# Side-chain edits at a nanobody interface with an EthD domain-containing protein

The starting design is a nanobody (VHH) that sits against its target, an EthD domain-containing protein, using all three complementarity-determining regions (CDRs). All structures and outcomes described here are computed predictions, not laboratory measurements.

Target sequence: MPLKLWISREEEAEIPNFKNHEEARKYFKERYGDAFQLSEPFKVDGEQVYSYMYIVDKEKFNEMQKYMEKHNTRLINAGDPETQGFMESYQSILIFEDGRLSITH

Starting design: QVQLQESGGGLVQAGGSLRLSCTYSGQIGSIFILGWFRQAPGKERETVATIGKSRGGTQYADAVKGRFTISRDNAKDTVYLEMNSLKPEDTAVYYCASLTPLSPFALEWNWGQGTQVTVSS

Backbone model:
């Protein structure tokens, strides 16, 4: 199974502006399918925000989920050698209610 | 982790101006949003302004709109807060912060140590 690549800074620059969260969600879902998943909605300073994952390494991502279950944690301890590669297995995409987005690189 | 260091605070008279600077380092590719926050004595910390790290716009608290400007210089890994028409009620410790993921299921604000801004009447 081929590994996917993170959305590059050049690709991010070509992403259109969105009117709201739903328009942005549809854009990513159409392009990335099942690799694009909602992790959790949050409130940031009273504003509704949606955190998404673009999963690029499914095997490593599954290892991360097993680690979290085994250790009863939702956190990744970067100092733990067992977690090597976990944060690289997905790319975080944050989408606001008004359609603004932020993508980790 | 992301480390943040503020500078530029001080004592200024009402109507004056200050420019705060914050350098960030570490895993800066993970930063979603940079922001300035403030905490006056006896009050909760409050958002002053935020800016998207790579794209996305700025946001301001109503109390500072038109007087404060947040900006970034990604080449210098620095975010700024230009504060004009300062009022005594702007007196607070100002914090630089970054919003980053801890995991797919948790986000965290990383905070600088803060810089005091005191506006005298």
């Amino acid at each position: 199974m081929p590994l996917k690549l993170w959305i590059s800074r050049e690709e991010e620059a070509e992403i259109p502006n969105f009117k709201n969260h739903e328009e942005a969600r549809k854009y990513f879902k159409e392009r990335y399918g099942d690799a694009f998943q909602l992790s959790e909605p949050f409130k940031v300073d009273g504003e509704q925000v949606y955190s998404y994952m673009y999963i690029v390494d499914k095997e490593k991502f599954n290892e991360m989920q097993k680690y979290m279950e085994k250790h009863n944690t939702r956190l990744i301890n970067a100092g733990d050698p067992e977690t090597q590669g976990f944060m690289e297995s997905y790319q975080s995409i944050l989408i606001f209610e008004d359609g603004r987005l932020s993508i980790t690189h | 982790q992301v480390q943040l260091q503020e500078s530029g605070g001080g004592l200024v008279q009402a109507g004056g101006s200050l420019r705060l600077s914050c350098t960030y380092s570490g895993q800066i590719g993970s930063i979603f949003i940079l922001g300035w926050f403030r905490q006056a004595p006896g009050k909760e910390r409050e958002t002053v302004a935020t800016i998207g790290k790579s794209r996305g716009g700025t946001q301001y608290a109503d109390a500072v709109k038109g007087r404060f400007t947040i900006s970034r210089d990604n080449a210098k890994d620095t975010v700024y807060l230009e504060m004009n028409s300062l009022k005594p009620e702007d007196t607070a410790v100002y914090y630089c912060a970054s919003l980053t993921p801890l995991s797919p299921f948790a986000l965290e604000w990383n905070w600088g140590q803060g810089t005091q801004v005191t506006v005298s009447s």

Residues are numbered sequentially along each chain, without an antibody numbering scheme. In CDR1, binder F32 and I33 lie against the target strand carrying S92, L94 and F96. In CDR2, binder R55 hydrogen-bonds to the target segment from E12 to N17. In CDR3, binder P104 and F105 meet a largely hydrophobic target surface that includes M53, F61, M64, M68 and Y90. The framework adds a hydrogen bond from binder T47 to target D45.

Each round edits the parent, meaning the best binder design so far.

## 1. S54I

Binder S54, in CDR2, hydrogen-bonds to target E12. With isoleucine in its place, the design scores below the parent. I54 rests against target R9 and E12 but has no hydroxyl for the bond. Trading a polar interaction for a hydrocarbon beside charged residues probably explains the decline.

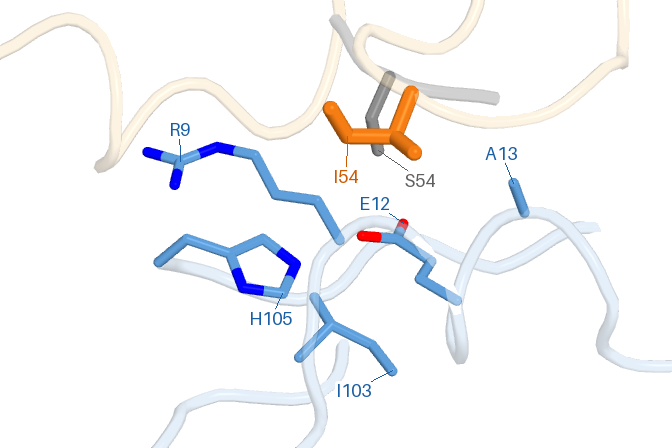
Binder edit S54I near target R9, E12, A13, I103 and H105, with the old side chain gray, the new one orange and target residues blue. Dashes in these pictures mark polar contacts in a single prediction; some don't hold up in repeat predictions, and the text doesn't count them.

## 2. F105S

The ring of binder F105, in CDR3, lies against target S39, M68 and R74. Predicted affinity falls sharply when it becomes serine. S105 hydrogen-bonds to target R74 through both backbone and side chain, and binder P104 now reaches target M68, while binder S103 loses target I76. The new bonds apparently cannot replace the surface buried by a large nonpolar side chain.

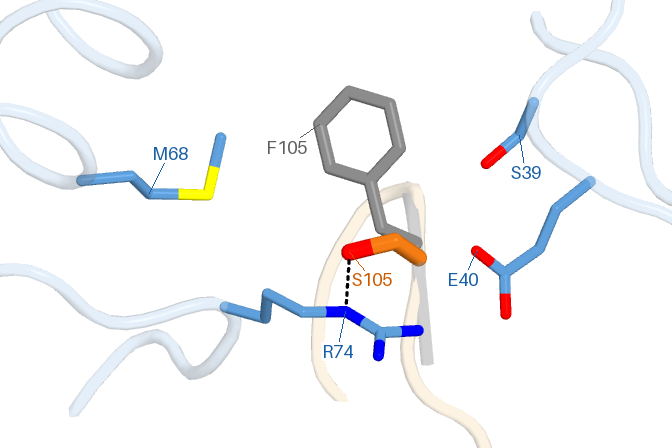
Binder edit F105S with target S39, E40, M68 and R74.

## 3. G29E

This edit adds an acidic side chain to binder G29, a CDR1 residue whose backbone hydrogen-bonds to that of target H105. The variant underperforms the parent in silico. E29 keeps the bond, leans on target H105 and forms a salt bridge with target R9, so the contacts do not explain the result. The loop may benefit from glycine's conformational freedom.

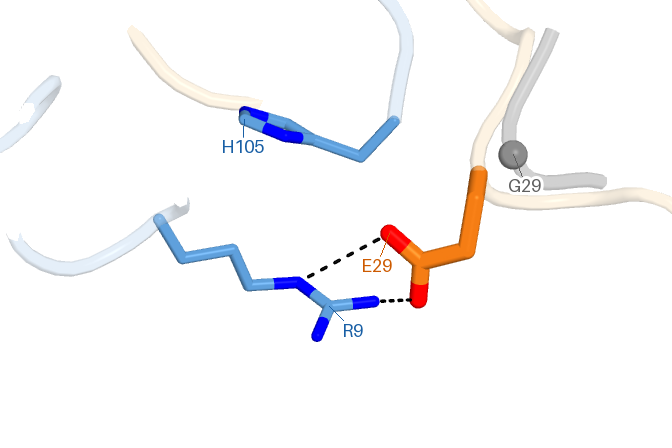
Binder edit G29E beside target R9 and H105.

## 4. G29D/R55N

Binder G29 pairs with the backbone of target H105. Binder R55 hydrogen-bonds to target N17 and the backbone of E12, I15 and P16, and also lies against target L101. The double edit scores far below the parent, and no reliable binding pose emerges. Asparagine is probably too short to reproduce arginine's network, but the loss of glycine could also contribute, as round 3 suggests.

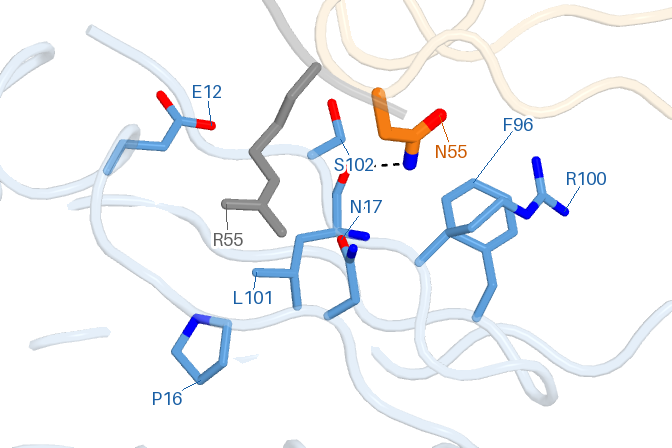
Binder edit R55N with target E12, P16, N17, F96, R100, L101 and S102.

## 5. F32S/P104A

Binder F32 covers target S92, L94, S102 and T104, while binder P104 nestles among target M53, F61, M64 and Y90. With both side chains made smaller, predicted affinity falls steeply. The nanobody can no longer be placed with confidence. Removing nonpolar surface from two loops at once is a plausible cause, although the share of each edit is unknown.

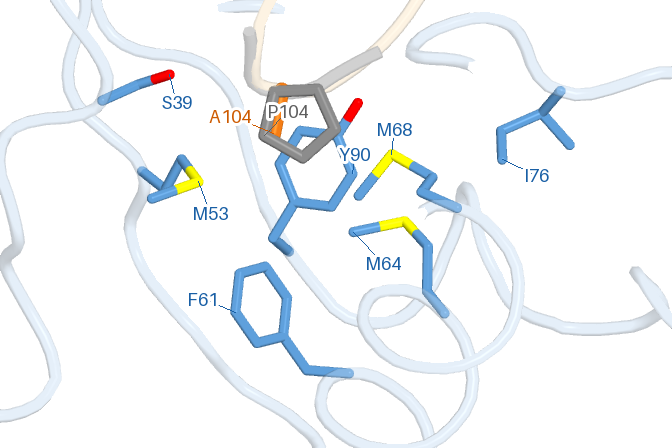
Binder edit P104A among target S39, M53, F61, M64, M68, I76 and Y90.

## 6. R55G/L107P

Glycine replaces binder R55, which bonds to the target segment from E12 to N17, and proline replaces binder L107, a CDR3 residue touching target F42. In silico, the pair underperforms the parent by a wide margin. Its binding geometry is uncertain. Glycine removes arginine's side-chain hydrogen-bond donors, and proline restricts the CDR3 backbone, so either could unsettle the complex.

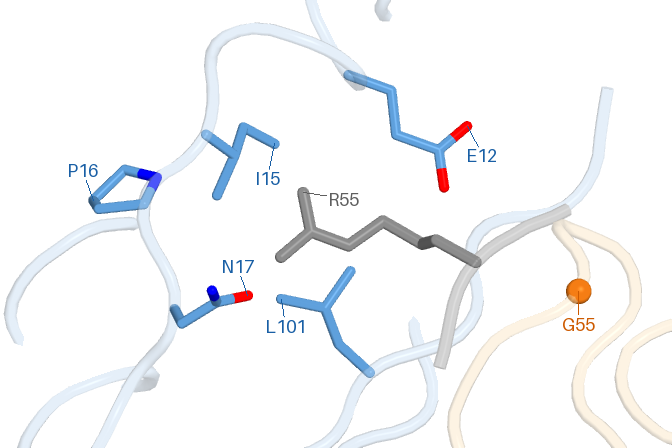
Binder edit R55G, with the variant superimposed on the parent's pose, near target E12, I15, P16, N17 and L101.

## 7. G29R/L102M

In the parent, binder G29 bonds to the backbone of target H105, and binder L102 in CDR3 contacts target L75. The edited design scores far below the parent and has no dependable pose. An arginine at binder position 29 might be repelled by target R9, which glutamate reaches in round 3, but its effect cannot be separated from that of the methionine.

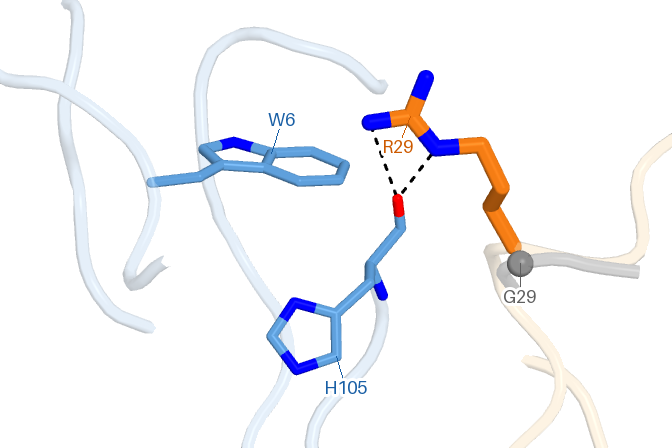
Binder edit G29R near target W6 and H105.

## 8. F32G/L102V

These edits remove the binder F32 ring from target S92, L94, S102 and T104, and shorten binder L102, which touches target L75. Predicted affinity falls. Binder G32 retains only its backbone hydrogen bond to target S102, and binder V102 just grazes target L75, I76 and Y90. Binder P101 gains contact with target S92, while binder R55 loses its bond to target P16. Thinner packing at either edited site could account for the decline.

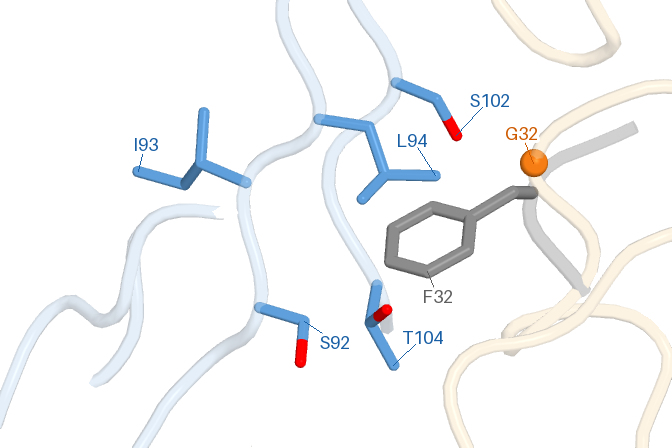
Binder edit F32G with target S92, I93, L94, S102 and T104.

## 9. I31R

Binder I31, in CDR1, makes only glancing contact with target S102. Changing it to arginine gives a design that scores far below the parent, with no well-defined placement on the target. So slight an original contact does not explain the loss. Isoleucine may help shape CDR1, or a long cationic side chain may be hard to accommodate here.

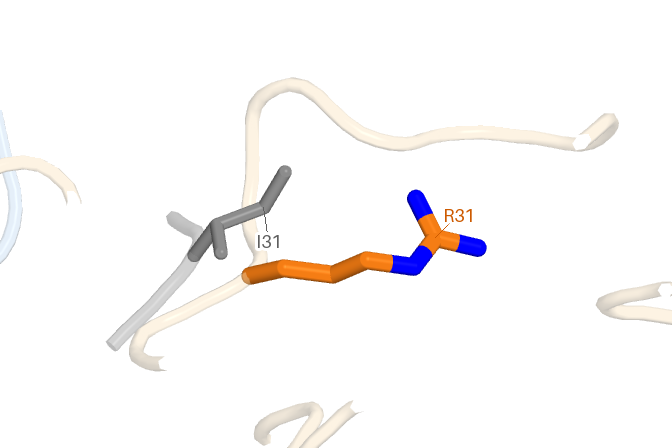
Binder edit I31R, with no target residue near enough to be drawn.

## 10. G57S/P104V

Binder G57, in CDR2, brushes target R100. Binder P104 sits among target M53, F61, M64 and Y90, with a backbone hydrogen bond to target S39. Together the edits bring a large fall in predicted affinity.

Binder S57 now rests on target R100. Binder V104 contacts target M64 and M68 and bonds to the backbone of target R74, leaving S39, M53, F61 and Y90 behind. Proline's compact ring probably fits this aromatic and methionine-rich site better, though G57S may share the responsibility.

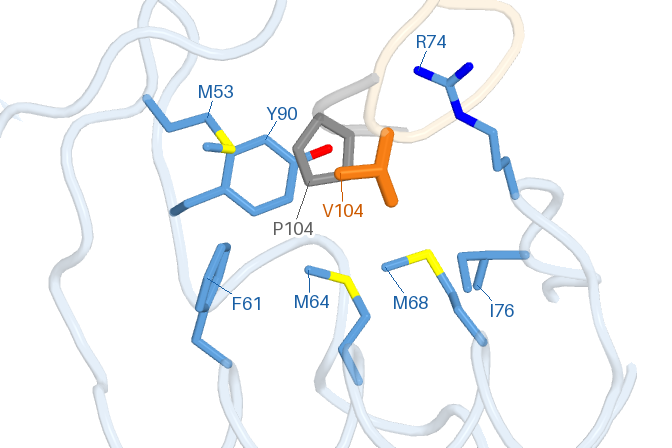
Binder edit P104V among target M53, F61, M64, M68, R74, I76 and Y90.

## 11. L99I/F105D

Within CDR3, binder L99 touches target V44, and binder F105 touches target S39, M68 and R74. The variant greatly underperforms the parent in silico, and its pose is too uncertain to assign contacts. Placing a carboxylate near target M68 is plausibly costly, in keeping with the serine result in round 2. Isoleucine's different branching may matter too.

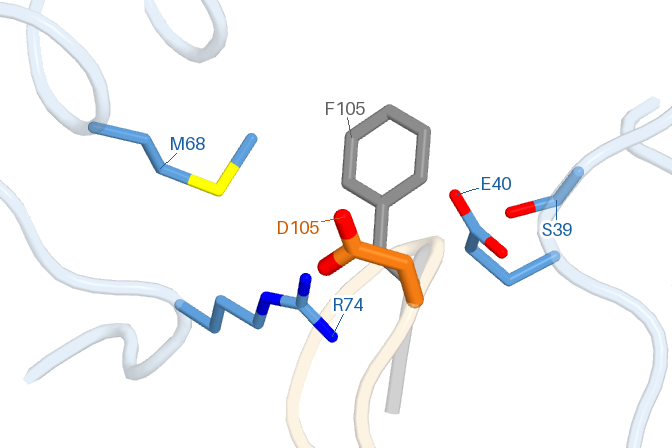
Binder edit F105D with target S39, E40, M68 and R74.

## 12. G52L

Binder G52, in CDR2, has no consistent contact with the target. With leucine there, predicted affinity rises, and G52L is carried forward as the new parent.

L52 lies against target F96 and R100. Elsewhere, binder F32 gains contact with target I93, and binder S54 hydrogen-bonds to the backbone of target I103. Leucine probably fills unused space, where an aromatic ring and the aliphatic stem of an arginine offer suitable nonpolar partners.

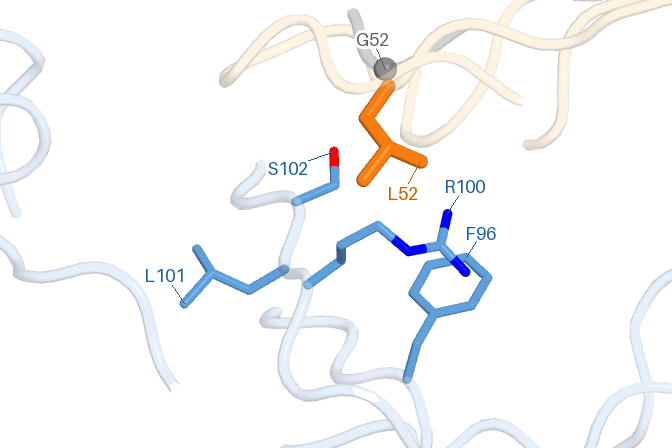
Binder edit G52L beside target F96, R100, L101 and S102.

## 13. P101A/L107I

In the parent's CDR3, binder P101 contacts target T104 and binder L107 contacts target F42. This pair outperforms the parent in silico, so both edits join G52L.

Binder A101 only skims target S92 and T104, while binder I107 stays on target F42. Binder L99 also reaches F42, and binder F105 exchanges target S39 for M53. The loop may settle more favorably onto the hydrophobic surface, but neither edit can be credited alone.

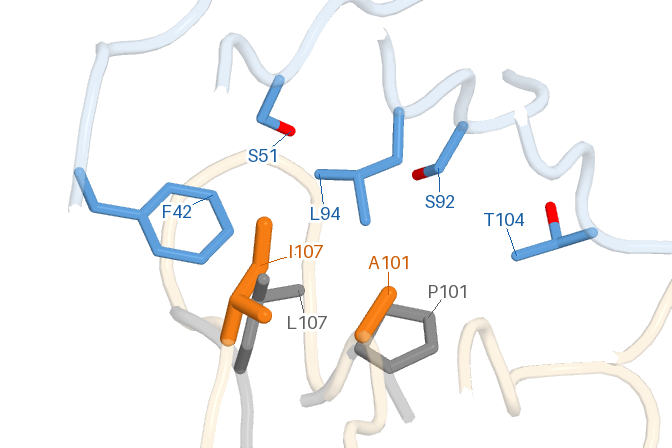
Binder edits L107I and P101A with target F42, S51, S92, L94 and T104.

## 14. F32K/Q59R

Binder F32 now covers target S92, I93, L94, S102 and T104, and binder Q59 in CDR2 rests on target R100. Making both cationic yields a design that scores far below the parent.

Binder K32 hydrogen-bonds to target S92, S102 and T104. Binder R59 forms salt bridges with target E47 and D98 but sits close to the positive charge of target R100. The bonds from binder G29 to target H105 and from binder R55 to target P16 disappear. The cost of stripping water from lysine, charge repulsion, or both may outweigh the new polar contacts.

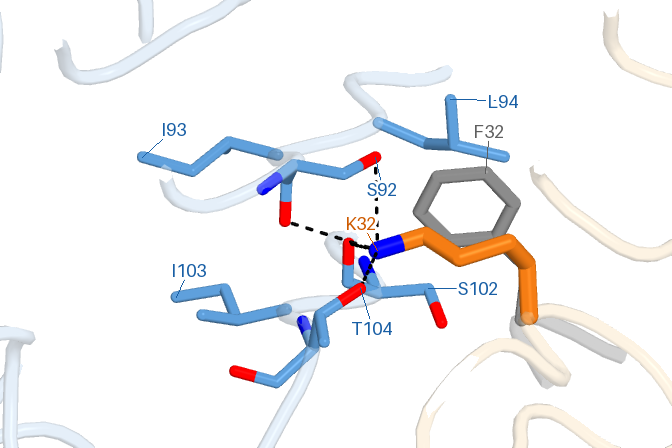
Binder edit F32K with target S92, I93, L94, S102, I103 and T104.

## 15. R55K/L99Y

Binder R55 hydrogen-bonds to the backbone of target E12, I15 and P16, and binder L99 touches target F42. Predicted affinity falls markedly with the two edits. Of those bonds, K55 keeps only the one to target I15. Binder Y99 contacts target F42 and V44, while binder Q59 loses target R100. Lysine preserves the charge, so the loss may reflect a need for arginine's broad guanidinium group, although tyrosine's bulk could also contribute.

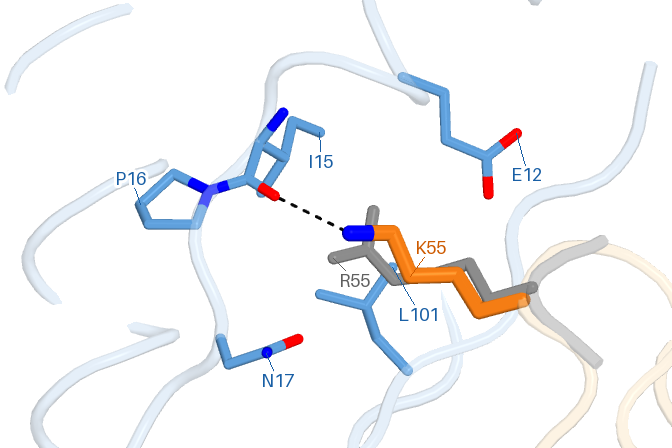
Binder edit R55K near target E12, I15, P16, N17 and L101.

## 16. L52G/I107L

Binder L52, against target F96 and R100, and binder I107, against target F42, return to their starting identities, leaving only P101A. The result scores far below the parent, which keeps L52 and I107.

Binder L107 still touches target F42, but binder G52 makes no lasting contact. Binder I33 loses target L94, and binder S54 loses its bond to target I103. Given round 12, removal of L52 is a likely contributor, though the reversal at position 107 may add to it.

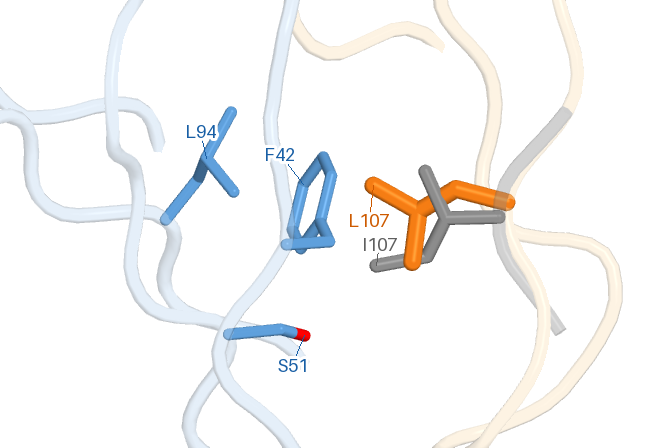
Binder edit I107L with target F42, S51 and L94.

## 17. F32L/F105L

Leucine replaces both binder F32, on the target surface around L94 and S102, and binder F105, which now contacts target M53, F61, M68 and R74. The design scores above the parent, and both edits are kept.

Binder L32 retains most of the ring's contacts, exchanging target I93 for I103. Binder L105 keeps target M68 and R74 but leaves M53 and F61. Binder S103 gains a backbone hydrogen bond to target Y90 while losing target I76, binder P104 loses target M53, and binder K53 approaches the like-charged target R9. These mixed changes do not clearly explain the gain. Unlike the other replacements tried at these sites, leucine preserves hydrophobic bulk, and it may fit one or both more comfortably.

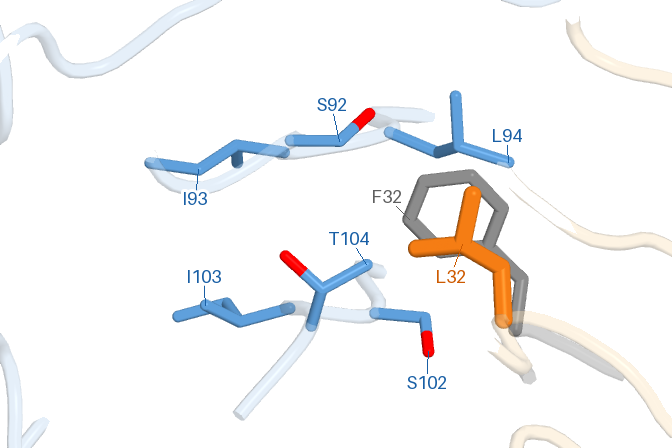
Binder edit F32L with target S92, I93, L94, S102, I103 and T104.

## The resulting design and what the target favors

The best design overall is F32L/G52L/P101A/F105L/L107I, from round 17. It scores far above the starting design, and its interface is predicted with confidence.

Final design: QVQLQESGGGLVQAGGSLRLSCTYSGQIGSILILGWFRQAPGKERETVATILKSRGGTQYADAVKGRFTISRDNAKDTVYLEMNSLKPEDTAVYYCASLTALSPLAIEWNWGQGTQVTVSS

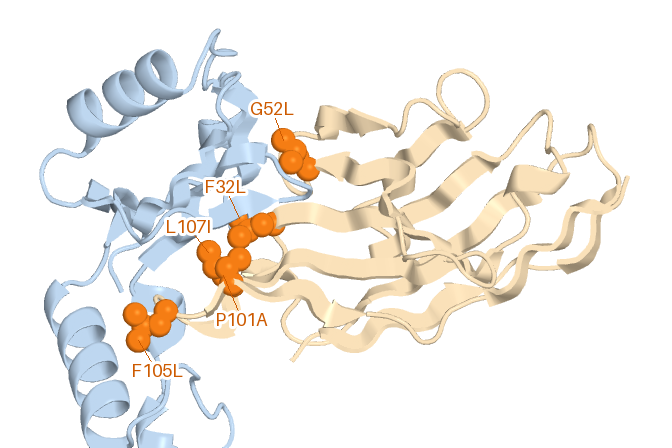
The whole final complex, with the target pale blue, the binder pale orange and the side chains that differ from the start shown as orange spheres.

The predictions favor hydrophobic side chains over the target's strands: binder L32 on target L94 and its neighbors, binder I33 and L52 on target F96, and binder L99 and I107 on target F42. They also favor binder P104 among target F61, M64, M68 and Y90, followed by a sizable nonpolar residue at position 105. Leucine and phenylalanine are both accommodated at binder positions 32 and 105, with the leucine pair preferred.

Around this packing, the favored designs keep specific hydrogen bonds: binder G29 to the backbone of target H105, the binder S54 hydroxyl to target E12, and binder R55 to the target backbone at E12, I15 and P16. Support for binder R55 and P104 comes from their contacts and from paired edits only.

The predictions disfavor tiny or polar side chains at binder positions 32 and 105, charges at 29, arginine at 31, isoleucine at 54 and glycine at 52. Added salt bridges do not by themselves ensure higher predicted affinity. The favored approach is to fill open nonpolar space while preserving the hydrogen bonds to the target's backbone.